Interviewer: The starting design is a 94-residue minibinder against an IS110 family transposase from Rhodococcus.

Target: MIVIGIDPHKSSHTATAVDPATNTDLGSIRIDATRAGYTTLIRWAKAWPTRTWAVENAYGLGHHLAQWLLNLGELVLDVPVTATARVRQLSRGGRRKR

Starting design: QRLRAERRVEVYDENGNEVLEMFQPEESDGEEATLPAAEVFGANGNELPVDEEPVTVTRAEVENGVPARERTETVTDEDGNTYTVITTVTFSLD

The two are predicted to dock like this:
């Protein structure tokens, strides 16, 4: 299973694919923070058929992309910016709290 | 030392704006590393018809200083949008 980490910014997002078992960088892509850019991102991600998205700041700058991915049926995790916060699986229409 | 090949792809529209950047590393503990063919996209998400083939490098070639490869090509997507695609492949021992 491959993890795709999203580092969101105002006008662009960078995605990095990682094999978590080996901590291997499998590649990255930077796309515009637009619907067309999201389409490119999904096409790029098809290189890894079994994948999980780890979206930083999924309640802020990463929110729209995270919702887009969830609507496609993708598995999405909210990655908080602090080490003390726990990673949570997002669900359609909301997020889980710990 | 791990054998490493890396592909970087930069895509520019007709106005010179960078619309996409891709990075594809490949590492090997063996005698060869192979970068699979890359899929490259324009600003609208259409796949671009770039002439990309798999790249294989041997440990001996890297030890002997195989040069980086750089390629610039102009491509048009299925909707008529034109892009400049710059592909750079580099090799190293890590």
């Amino acid at each position: 299973m491959i993890v795709i980490g999203i580092d969101p910014h105002k006008s662009s997002h960078t995605a990095t694919a990682v094999d978590p078992a080996t901590n291997t960088d499998l590649g990255s892509i930077r796309i515009d923070a637009t619907r067309a850019g999201y389409t490119t991102l999904i096409r790029w991600a098809k290189a890894w058929p079994t994948r999980t998205w780890a979206v930083e700041n999924a309640y802020g700058l990463g929110h729209h992309l995270a919702q887009w991915l969830l609507n496609l049926g993708e598995l999405v995790l909210d990655v908080p910016v602090t080490a003390t916060a726990r990673v949570r699986q997002l669900s359609r229409g909301g997020r889980r709290k710990r | 030392q791990r054998l490493r090949a890396e592909r970087r792809v930069e895509v520019y529209d007709e106005n010179g704006n960078e619309v996409l950047e891709m990075f594809q590393p490949e590492e090997s503990d063996g005698e060869e590393a192979t970068l699979p063919a890359a899929e490259v996209f324009g600003a609208n998400g259409n796949e671009l018809p770039v002439d990309e083939e798999p790249v294989t490098v041997t440990r001996a070639e890297v030890e002997n200083g195989v040069p980086a490869r750089e390629r610039t090509e102009t491509v048009t997507d299925e909707d008529g949008n034109t892009y400049t695609v710059i592909t750079t492949v580099t090799f190293s021992l890590d």

How does the binder sit?

Designer: Its second strand pairs with a target strand, through backbone hydrogen bonds from Glu21 to target Arg30 and from Phe23 to target Ser28. Binder Leu20 and Met22 rest against target Ile29, Glu18 and Glu21 form salt bridges with target Arg30, and Pro25 covers target Asp25, Leu26 and Gly27. In a binder loop, Phe41 lies against target Thr40, Arg43 and Trp44, and the Gly45 backbone hydrogen-bonds to that arginine. All structures and binding effects here are computed by a model, not measured.

Interviewer: What does the binder substitution Pro25Lys do?

Designer: It ranks lower than the start. Proline touches three target residues, whereas the lysine candidate has no reliable placement, so its contacts are unknown.

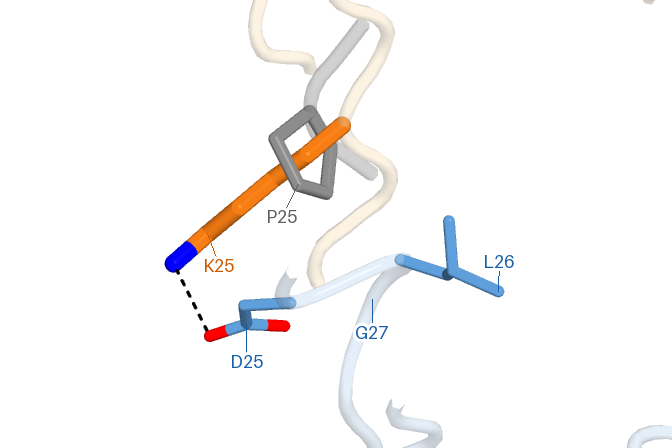
Pro25Lys beside target Asp25, Leu26 and Gly27, with the old side chain gray, the new one orange and target residues blue. In every panel, a dashed line is a polar contact in that particular model; a bond that most other predictions lack is treated as absent in the text.

Interviewer: And Glu21Met, in the paired strand?

Designer: That ranks higher and becomes the best design so far. Methionine gives up the salt bridge but keeps the backbone bond and packing with target Arg30, while binder Phe41 loses touch with target Trp44. Perhaps methionine suits the arginine's hydrocarbon stem, with binder Glu18 already answering its charge.

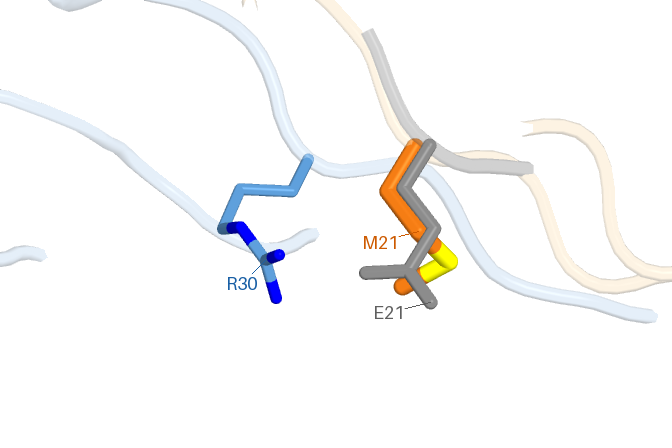
Glu21Met beside target Arg30.

Interviewer: With Met21 carried forward, what about Val19Ala, Phe23His, Gln24Glu and Glu47Arg?

Designer: Together they rank far lower. Beforehand, only Phe23 has a firm contact, its backbone bond to target Ser28. The candidate cannot be placed with confidence, so no single cause emerges.

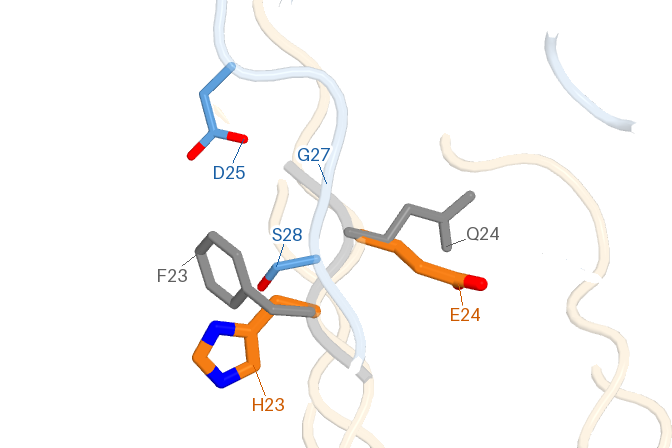
Phe23His and Gln24Glu laid onto the earlier pose, near target Asp25, Gly27 and Ser28.

Interviewer: How do Glu18Asp, Met21Leu, Met22Asp and Gly45Glu fare?

Designer: They are predicted to destabilize the complex greatly, and the pose is uncertain. All four replace residues that contact the target. Putting a charged aspartate where Met22 meets the nonpolar target Ile29 may be costly, though that is not isolated.

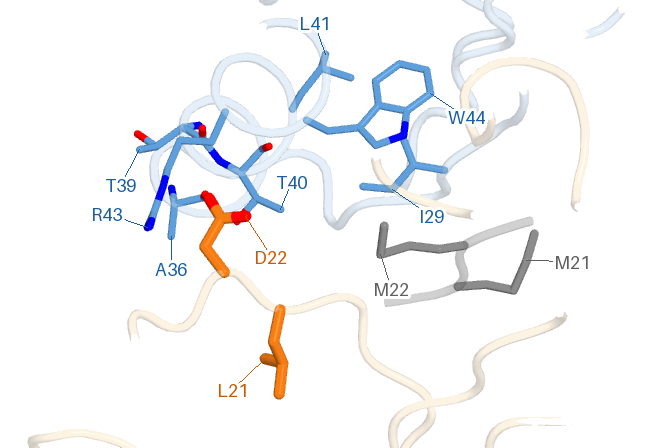
Met22Asp and Met21Leu overlaid on the earlier pose, with target residues including Ile29, Thr40 and Trp44.

Interviewer: What about Glu18Asp, Leu20Phe, Phe23Tyr and Glu47Tyr?

Designer: This candidate ranks far lower, with no dependable pose. The shorter aspartate might reach target Arg30 less easily, and phenylalanine might fit against target Ile29 less well than leucine.

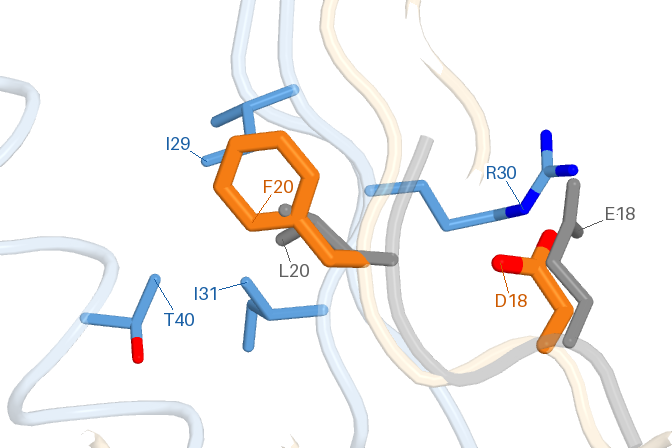
Leu20Phe and Glu18Asp on the earlier pose, near target Ile29, Arg30, Ile31 and Thr40.

Interviewer: And Val19Ile, Leu20Trp, Phe23Ala and Ala43Leu?

Designer: A large destabilization is predicted. Tryptophan is much bulkier than the leucine lying against target Ile29, but with four changes and an unresolved placement, crowding is only a guess.

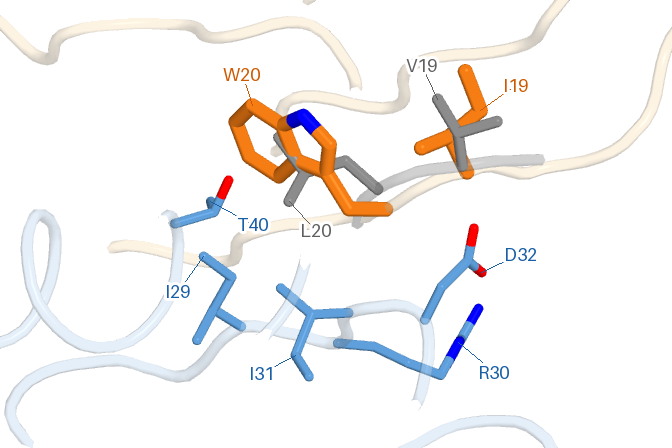
Leu20Trp and Val19Ile on the earlier pose, beside target Ile29 through Asp32 and Thr40.

Interviewer: Suppose Glu18Asp and Leu20Phe come with Met22Phe and Glu47Asp?

Designer: That ranks far lower too. Both side chains touching target Ile29 become rigid rings, and the acid paired with target Arg30 shortens. The model settles on no clear arrangement, leaving their separate effects unknown.

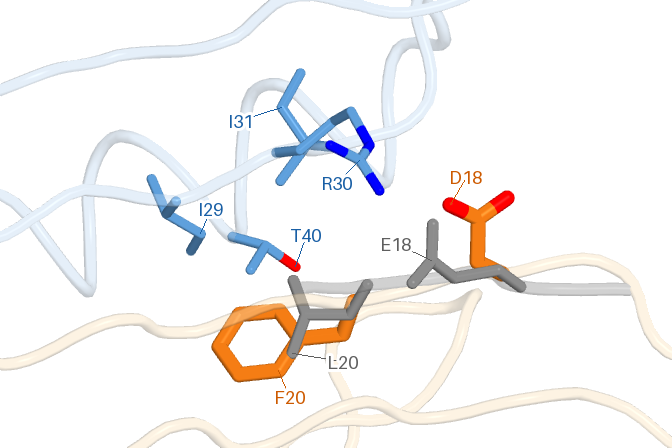
Leu20Phe and Glu18Asp superimposed on the earlier pose, with target Ile29, Arg30, Ile31 and Thr40.

Interviewer: What does Val19Tyr do alone?

Designer: It is predicted to destabilize the complex severely. Valine only grazes target Arg30, Ile31 and Asp32, and the tyrosine candidate has no trustworthy pose. The contacts don't explain the drop, but a light contact evidently need not mean a tolerant position.

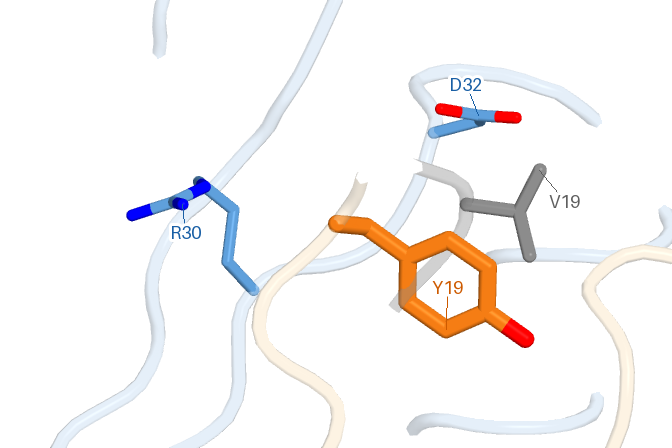
Val19Tyr laid onto the earlier pose, near target Arg30 and Asp32.

Interviewer: And Met22Ile?

Designer: It ranks far higher and is now the best design so far. Both residues nestle against target Ile29, so the contacts alone don't account for the gain. Isoleucine branches close to the backbone and favors strands, so it may steady the pairing while offering a less flexible nonpolar surface.

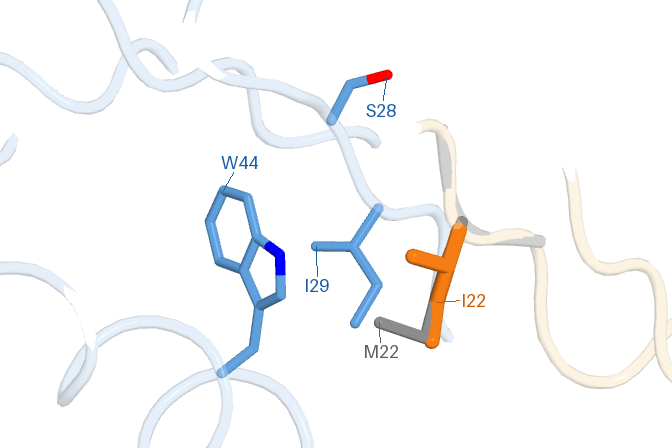
Met22Ile with target Ser28, Ile29 and Trp44.

Interviewer: With Met21 and Ile22 in place, how does Leu20Tyr fare?

Designer: It ranks far lower. Tyrosine keeps the contact with target Ile29 and adds target Thr40, but binder Ile22 trades target Ile29 for Trp44. The ring may disturb its neighbor's fit, outweighing the added contact.

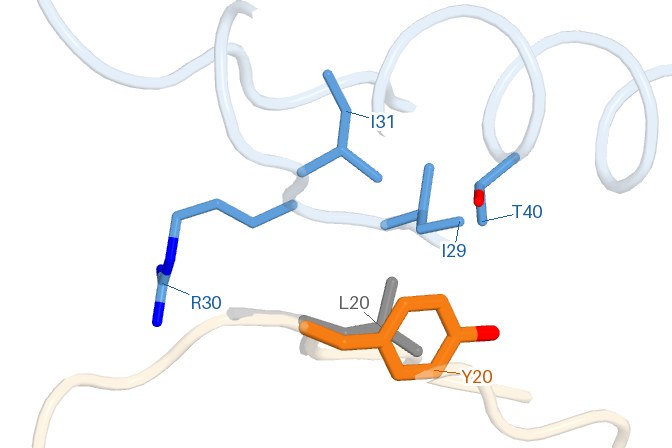
Leu20Tyr among target Ile29, Arg30, Ile31 and Thr40.

Interviewer: What about Pro25Lys on this background?

Designer: Here it is predicted to destabilize the complex strongly. Lysine still touches target Asp25 but loses proline's packing against target Leu26 and Gly27, with no new bond in exchange.

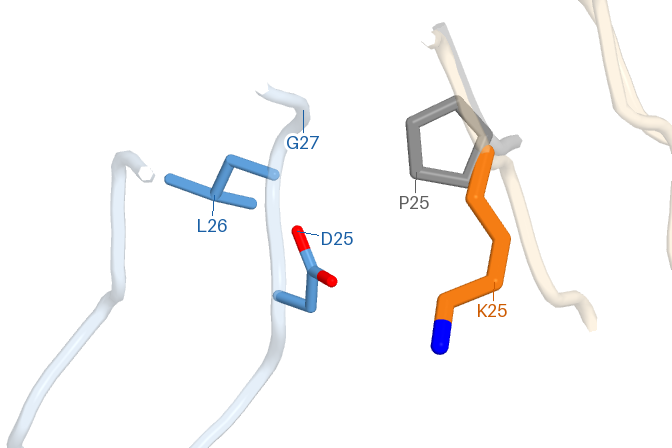
Pro25Lys near target Asp25, Leu26 and Gly27.

Interviewer: And Glu18Gln, Leu20His, Phe23Asp and Phe41Leu?

Designer: The set ranks far lower and cannot be positioned reliably. It removes the charge facing target Arg30, puts a polar ring by target Ile29 and shrinks the side chain lying on target Thr40 and Arg43. Any of these could contribute.

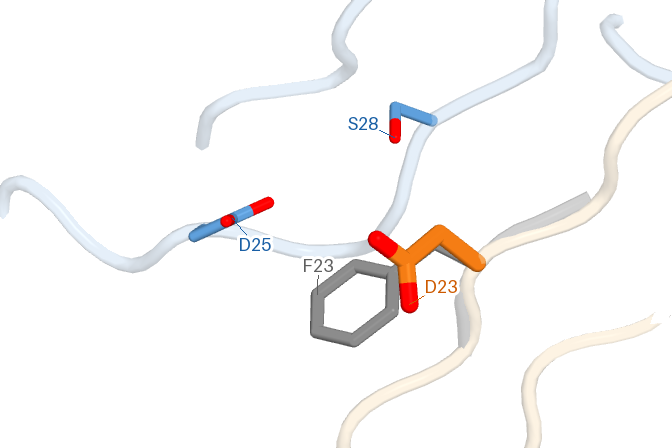
Phe23Asp overlaid on the earlier pose, near target Asp25 and Ser28.

Interviewer: How about Val19Leu, Leu20Met, Met21Glu and Phe41Ala?

Designer: They rank far lower, with the pose in doubt. The candidate undoes the favorable substitution beside target Arg30 and removes the ring that rests on the target helix, though neither can be singled out.

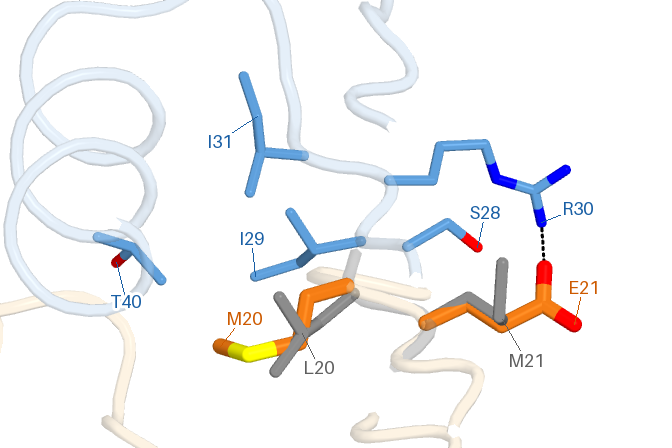
Met21Glu and Leu20Met with target Ser28 through Ile31 and Thr40.

Interviewer: What happens with Phe23Glu, Pro25Lys, Glu26Arg and Arg71Gln?

Designer: They are predicted to stabilize the complex, and all four enter the best design so far. Glu23 keeps the backbone bond to target Ser28. Lys25 touches target Asp25, now with a salt bridge, and makes a backbone bond to target Leu26. Arg26 hydrogen-bonds to that leucine's backbone, where glutamate has no steady contact. Position 71 has no lasting contact either way, and binder Arg8 comes near the like-charged target Arg30. Since Pro25Lys alone ranks lower, its new neighbors may help it extend the strand pairing, but the credit belongs to the group.

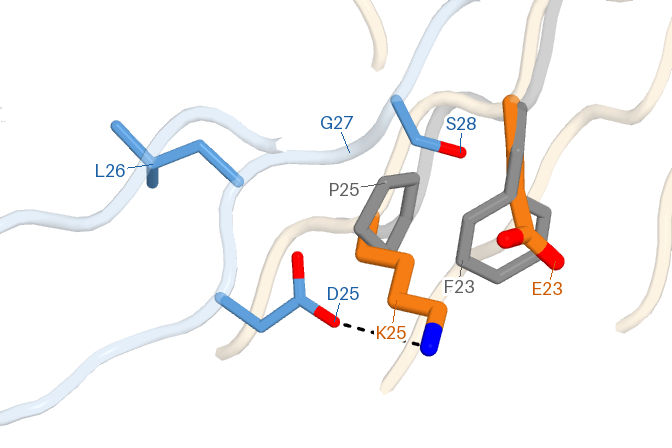
Pro25Lys and Phe23Glu along target Asp25, Leu26, Gly27 and Ser28.

Interviewer: From there, what does Glu23Arg do?

Designer: It ranks lower. The backbone bond to target Ser28 remains, and arginine forms a salt bridge with target Asp25 while binder Lys25 loses its own. The two positive side chains seem to compete for one partner.

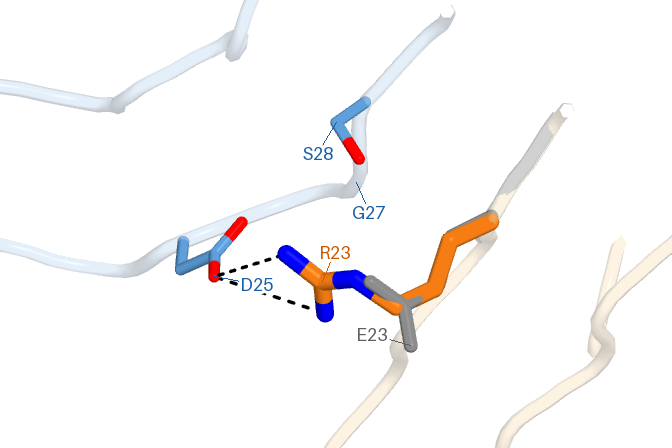
Glu23Arg near target Asp25, Gly27 and Ser28.

Interviewer: And Ile22Tyr, Glu23Phe, Lys25Asn and Glu39Tyr?

Designer: The prediction is a much less stable complex, with no clear placement. Asparagine cannot keep lysine's salt bridge to target Asp25, and tyrosine may be too large to replace isoleucine against target Ile29.

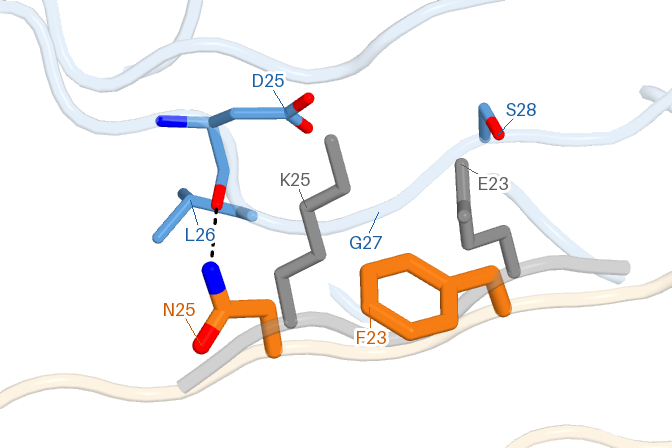
Lys25Asn and Glu23Phe on the earlier pose, along target Asp25 through Ser28.

Interviewer: What about Arg8Leu, Leu20Ala, Glu23Asp and Glu39Asp?

Designer: That candidate ranks far lower. Leu8 removes the like charge near target Arg30, Asp23 keeps the backbone bond, position 39 still has no steady contact, and Lys25 gains one with target Gly27. However, Ala20 loses target Ile29 and merely brushes target Arg30. That missing packing is a plausible cause.

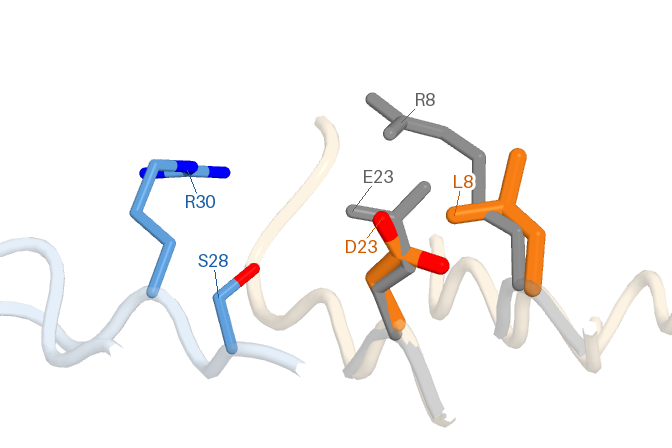
Glu23Asp and Arg8Leu with target Ser28 and Arg30.

Interviewer: And Leu20Phe, Met21Glu, Ala43Gln and Glu47Asn?

Designer: They are predicted to destabilize the complex greatly. Phe20 reaches target Thr40 as well as Ile29, while Glu21 keeps its backbone bond to target Arg30 but swaps packing for a salt bridge. Binder Arg8 no longer sits close to that arginine, and Gln43 and Asn47 only skim the target. The charges look better matched, so fit may matter more here.

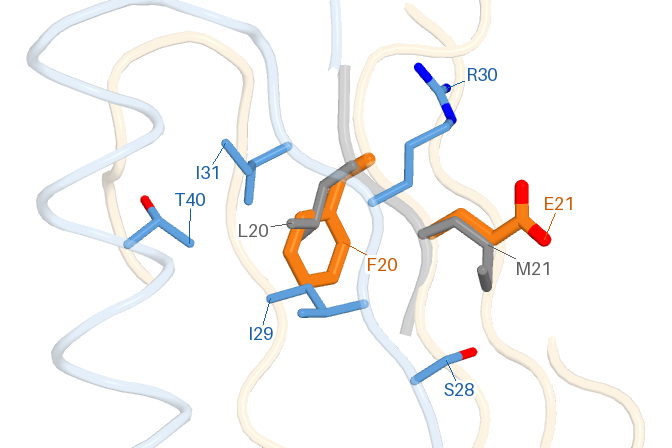
Met21Glu and Leu20Phe beside target Ser28 through Ile31 and Thr40.

Interviewer: Which design is best overall?

Designer: The one carrying Glu21Met, Met22Ile, Phe23Glu, Pro25Lys, Glu26Arg and Arg71Gln. It ranks far higher than the start, and its interface is predicted with confidence.

Final design: QRLRAERRVEVYDENGNEVLMIEQKRESDGEEATLPAAEVFGANGNELPVDEEPVTVTRAEVENGVPAREQTETVTDEDGNTYTVITTVTFSLD

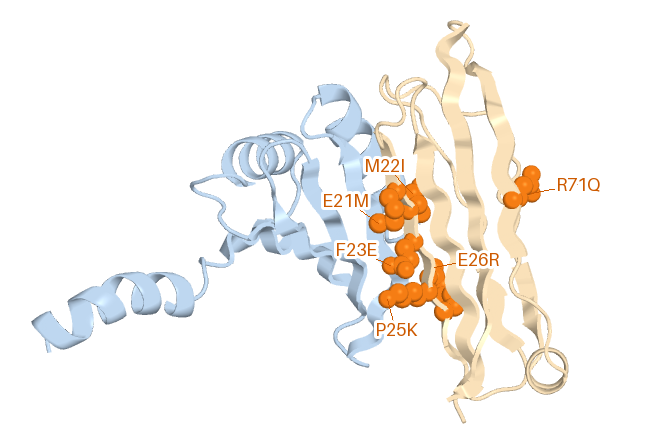
The whole final complex, with the target pale blue, the binder pale orange and side chains that differ from the start as orange spheres.

Interviewer: What does this target want from a binder?

Designer: The predictions favor a strand paired along target Leu26 to Arg30, with medium-sized nonpolar side chains at its center: Leu20 and Ile22 against target Ile29, and Met21 along target Arg30. Polar contacts flank them, with Glu18 bridging to target Arg30 and, as a group, Glu23, Lys25 and Arg26 engaging target Ser28, Asp25 and Leu26. Binder Phe41 covers Thr40 and Arg43 on the target helix.

They disfavor tyrosine at binder position 19 or 20, lysine at 25 without its accompanying substitutions, and a competing arginine at 23. Every candidate that replaces Leu20 or Phe41, or puts a ring or a charge at 22, also ranks far lower, though most of that evidence comes from combined substitutions.